A minibinder and a Bacillus thiamine-binding domain protein

The target was a thiamine-binding protein domain-containing protein from Bacillus.

Target sequence: MAIADVTIIPIGTKTPSVSEYVADVQKILEGYKAAGKIKFQLTPMNTLIEGELSDLFAVIQDIHEAPFHKGLHRVATNIRIDDRRDKETTLESKIKSVSKHLQQ

Starting binder sequence: SYLERRITREFRRIFRRLLRRPGDALDAQIDFYDDLNSFYLRIERLARRLARRSRRSRRDYYNQDDYFFRELDRYVRLFWRLLARA

A model of the two together, with the target as the first chain:
């Protein structure tokens, strides 16, 4: 099990709108979650995804591709994977830390 | 450089606004990506205009992408460190 931090930025025009791309990405993430492959949590700057490493790369590829299917020509994606096998770390513990810092 | 300082200043402003934004994470993420895309387009336009004035400014135009994405990575890593604190 690993945790990924992903930021997907469509580069170019404002049409279609950013909200359309985020909604498409959300739909893909919900599909993987419903299939039992991942858990995920949106944050203001990124999306946190927990799953097996192969499932993480699969979903990351799909969400990176989504803006291109809407006619964009450039996507910049920032990915950080924390695959810690000496100690169990959950998405919930990382989200609690973010909430604490965002309050002040 | 002027472009680099402007890029860093805008990222700092966007990051501060993001940290102070109450509400739903989905709405915050949409606002952040919208701010970032609008900022990138403004910087690209400025860099393109400056590149028309000199060969040196044209070189800066080609380098501004790398600086922009390095700064983006720096702020995403900062946010990640905030997440990592239990």

Nothing was measured at the bench; all structures and effects on binding were computed.

The first mutant had arginine in place of Trp80, which lay on the binder's third helix against the target's Asp5, Leu48, Arg80 and Lys94. Were the binder to adopt this substitution, the predicted result would be tighter binding. The arginine formed a salt bridge with Asp5, which probably outweighed the nearby positive charge of the target's own Arg80. This mutant became the template for further substitutions.

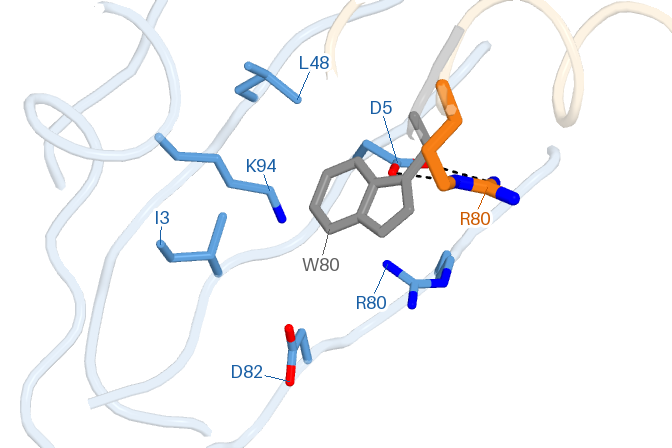
Arginine (orange) in place of Trp80 (gray), with target residues including Asp5, Leu48, Arg80 and Lys94 in blue. These views use one predicted model apiece and draw its polar contacts as dashes; the text counts only contacts that most of the models share.

Phenylalanine was then put in place of the binder's new Arg80, the partner of target Asp5. Against the template, predicted binding was worse. The ring rested on the target's Leu48 and Arg80, but this packing apparently could not replace the salt bridge. Arginine stayed.

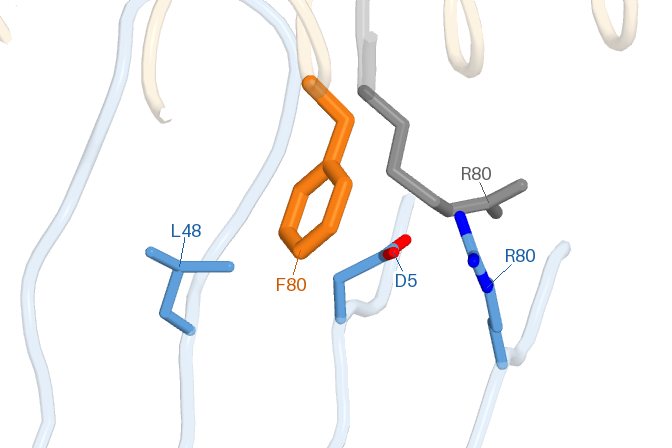
Phenylalanine in place of binder Arg80, with target Asp5, Leu48 and Arg80.

On the binder's second helix, tyrosine took the place of Asn37, which hydrogen-bonded to the backbone of target Gly12. With tyrosine, the modelled binder held the target less tightly. The ring lay against the target's Pro10, Thr13 and Val18, but the backbone bond was gone, suggesting that this loop suited a small polar partner.

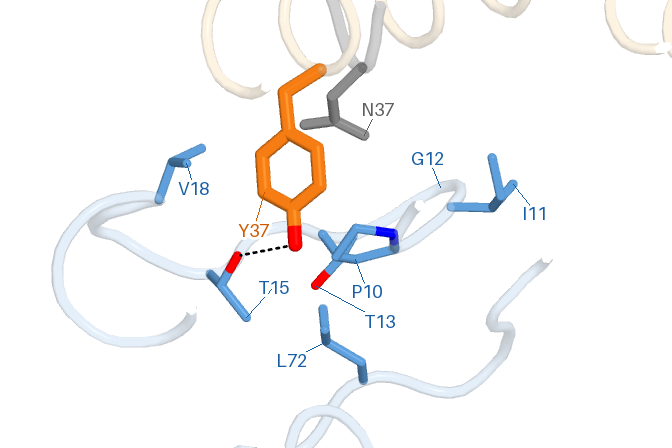
Tyrosine in place of Asn37, with target Pro10, Gly12, Thr13 and Val18.

Valine was tried in place of Gln29, a second-helix residue that touched target Pro44 and hydrogen-bonded to Thr47 and the backbone of Thr43 and Asn46. According to the prediction, this mutant bound far worse than the template. No reliable bound arrangement emerged, plausibly because valine's short hydrocarbon side chain could supply none of those bonds.

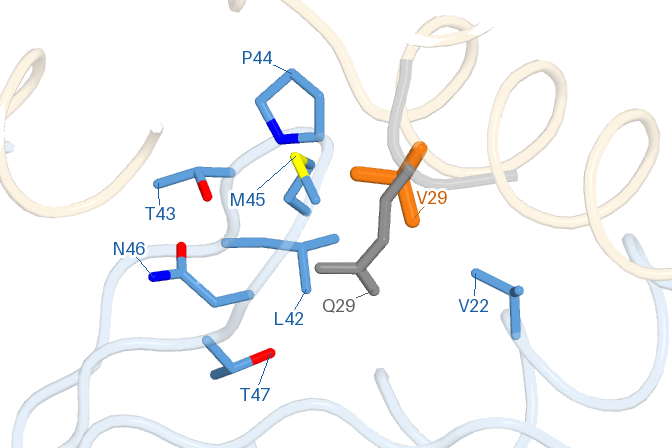
Valine in place of Gln29, with the target segment from Leu42 to Thr47.

The next mutant had glutamate in place of Leu83, which met the target's Val98 and Leu102 near the end of the third helix. The substitution was expected to leave binding about as it was. Glutamate gave up those contacts and approached the like-charged target Asp5, so the position seemed to contribute little. The template kept leucine.

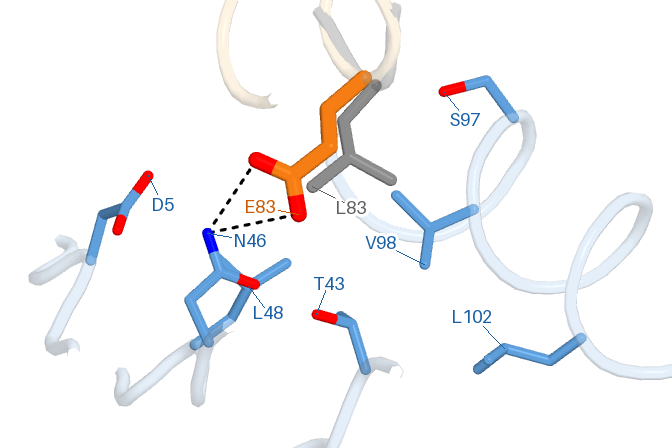
Glutamate in place of Leu83, with target Asp5, Val98 and Leu102.

Beside it, methionine replaced the binder's Leu82, which only grazed target Val98. Were the binder to carry methionine here, computed binding would be essentially unchanged. The new side chain found no lasting partner, consistent with a position at the margin of the interface, and was not retained.

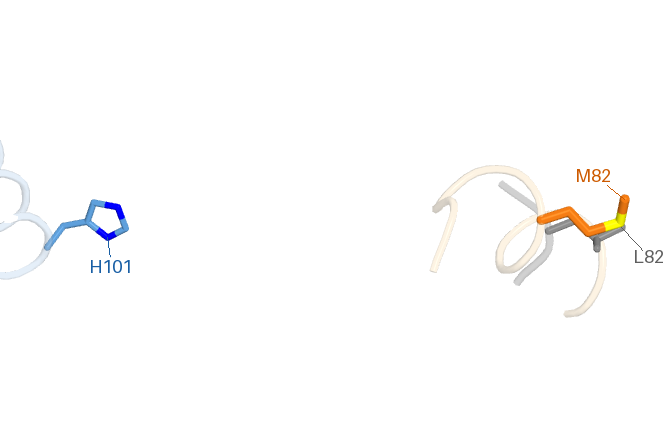
Methionine in place of Leu82, with target His101.

Leucine was next put in place of Gln29, the binder's hydrogen-bonding link to target Thr43, Asn46 and Thr47. The computed comparison put this mutant below the template. Leucine leaned on the target's Pro44 and Met45, perhaps explaining why it cost less than valine, but neither nonpolar residue made up for the glutamine amide.

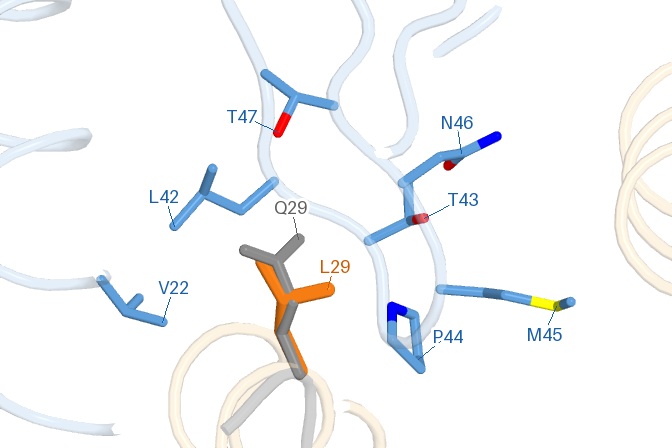
Leucine in place of Gln29, with the target segment from Leu42 to Thr47.

Another mutant had methionine in place of Phe32, which packed against target Met45 from the second helix. With this substitution, the binder appeared in the model to bind less tightly. The Met45 contact survived, but the binder's Leu36 lost touch with target Ile9, and its Leu83 with target Val98. A rigid ring may have supported the surrounding packing better than a flexible chain.

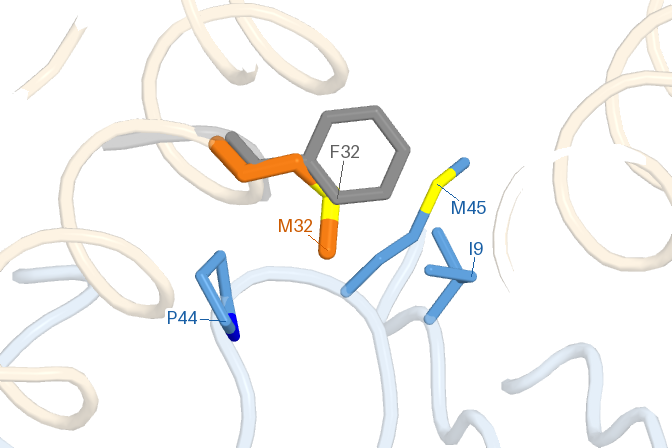
Methionine in place of Phe32, with target Ile9, Pro44 and Met45.

One helical turn along, valine replaced Leu36, which rested on Ile9 in a target strand. The prediction had this mutant binding better than the template. Valine still reached Ile9, while the binder's Tyr33 left target Val22 and gained a hydrogen bond to the backbone of Met45. The smaller side chain may have let its neighbors settle more favorably. Val36 joined Arg80 in the template.

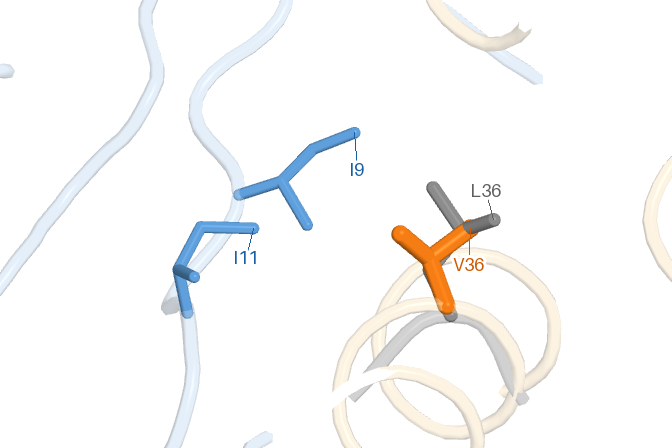
Valine in place of Leu36, with target Ile9 and Ile11.

Histidine was then tried in place of Asn37, which in this template touched target Pro10 and bonded to the backbone of Gly12 and Thr13. The substitution was expected to weaken binding greatly. Histidine kept the Thr13 bond and reached Thr15, but lost the Gly12 bond, and binder Tyr33 lost its bond to target Met45. Like tyrosine, it probably could not match asparagine's fit to the loop.

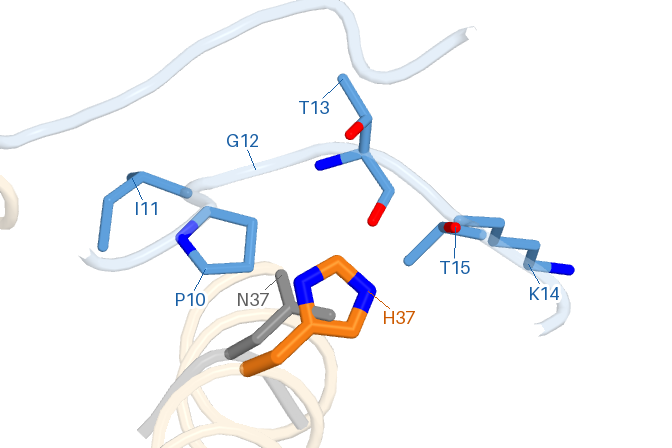
Histidine in place of Asn37, with the target segment from Pro10 to Thr15.

Leucine took the place of Asp34, a second-helix residue lying against target Val18. Were the binder to take on this leucine, the predicted result would be a large loss of binding. The Val18 contact persisted, and binder Tyr33 switched its backbone hydrogen bond from target Met45 to Ile8. The contacts did not explain so large a penalty.

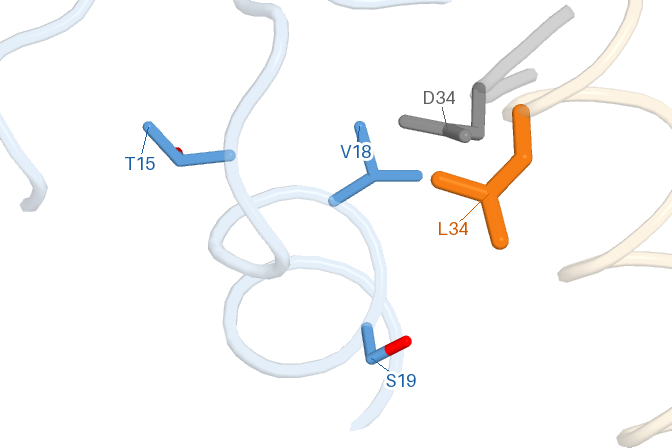
Leucine in place of Asp34, with target Thr15, Val18 and Ser19.

On the third helix, threonine replaced Phe79, whose ring covered the target's Thr43, Met45 and Asn46. Set against the template, the mutant was computed to bind far worse. Threonine reached only Met45 and was presumably too small to span the loop.

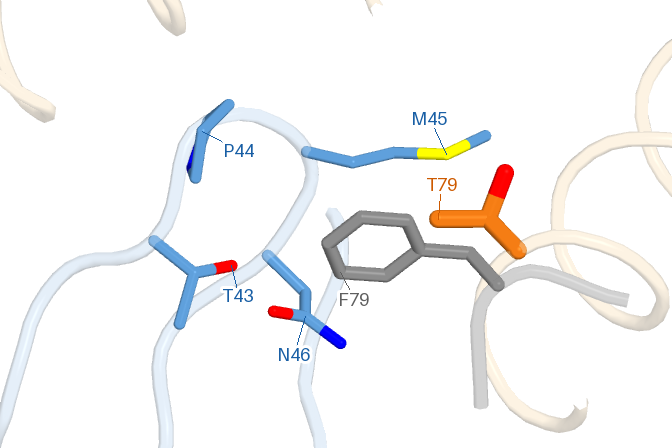
Threonine in place of Phe79, with target Thr43, Pro44, Met45 and Asn46.

Valine was put in place of the binder's Arg80, which paired with target Asp5 and lay against target Arg80. With valine, the modelled binder held on far less tightly. The side chain merely brushed the target's Asp5 and Asn46, and several second-helix contacts also lapsed. As with phenylalanine, the missing salt bridge was a likely cause, here compounded by poor reach.

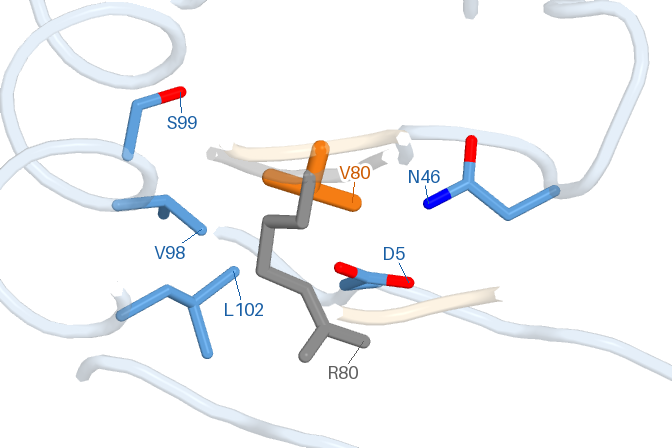
Valine in place of binder Arg80, with the template overlaid on the mutant's pose and target Asp5, Asn46 and Val98 drawn.

The following mutant had tyrosine in place of Phe69, a third-helix residue in contact with target Ile11, Arg74 and Ala76. According to the prediction, it bound worse than the template. Tyrosine retained only Ala76, and binder Asn37 lost its bond to target Thr13. The added hydroxyl may have displaced the ring from a close, largely nonpolar fit.

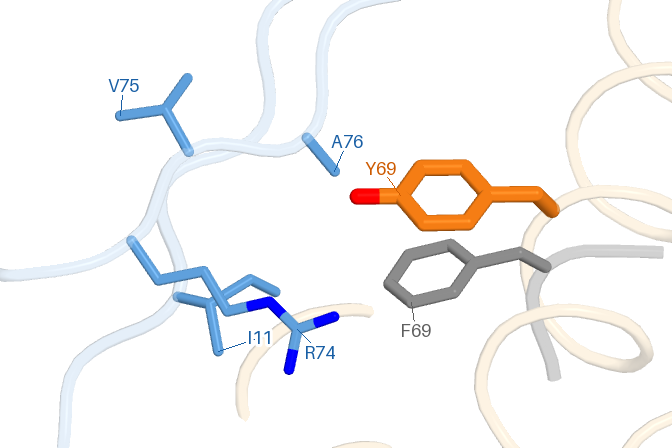
Tyrosine in place of Phe69, with target Ile11, Arg74, Val75 and Ala76.

Alanine replaced Val76, which sat on the same helix against target Met45 and Asn78. The substitution was expected to make no real difference to binding. Alanine scarcely reached either residue, suggesting that this packing was dispensable. The template kept valine.

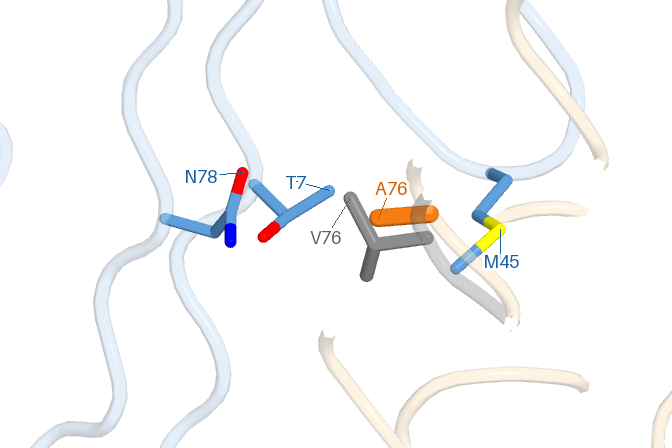
Alanine in place of Val76, with target Thr7, Met45 and Asn78.

Tyrosine was also tried in place of Phe79, the binder's ring over target Thr43, Met45 and Asn46. Were the binder to adopt it, predicted binding would improve. Tyrosine covered the same residues, while binder Tyr33 gained a bond to the backbone of target Ile8 and contact with Val22, and binder Asn37 reached target Val18. The new hydroxyl had no evident hydrogen-bond partner, so the benefit may have been indirect. The substitution was kept.

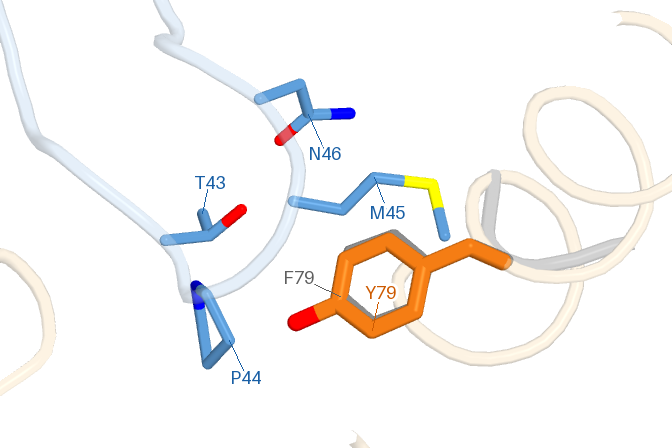
Tyrosine in place of Phe79, with target Thr43, Pro44, Met45 and Asn46.

The best design thus carried valine in place of Leu36, tyrosine in place of Phe79 and arginine in place of Trp80. It was predicted to bind far better than the starting binder, through a confidently modelled interface.

Final binder sequence: SYLERRITREFRRIFRRLLRRPGDALDAQIDFYDDVNSFYLRIERLARRLARRSRRSRRDYYNQDDYFFRELDRYVRLYRRLLARA

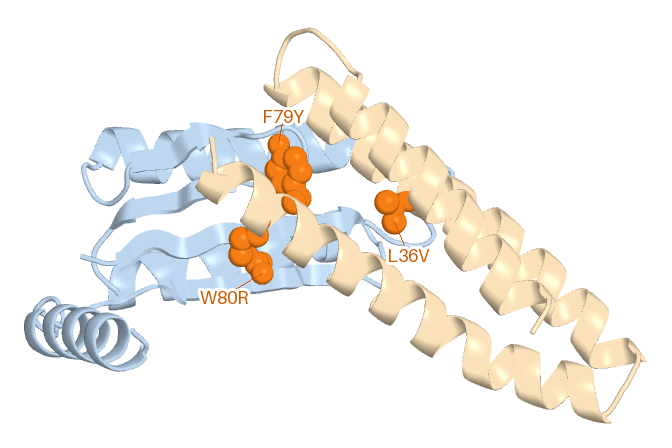
The final complex, with the target pale blue, the binder pale orange, and binder Val36, Tyr79 and Arg80 as orange spheres.

The predictions favored a binder that met the target's loop backbones with amide side chains: glutamine at 29 for Thr43 and Asn46, and asparagine at 37 for Gly12 and Thr13. Around target Met45 they favored aromatic rings, phenylalanine at 32 and tyrosine at 79. They also preferred phenylalanine at 69 against target Ile11 and Ala76, a compact valine at 36 against target Ile9, and a long, positive arginine at 80 opposite target Asp5. Binder Tyr33 made extensive contacts, and binder Tyr40 and Asp65 engaged target Arg74, but these positions were not varied.

Binder positions 76, 82 and 83 tolerated the substitutions tried without gaining from them. The changes to avoid, by prediction, were nonpolar residues at 29 or 80, rings at 37, a flexible methionine at 32, leucine in place of Asp34, a hydroxyl on the ring at 69 and a small side chain at 79.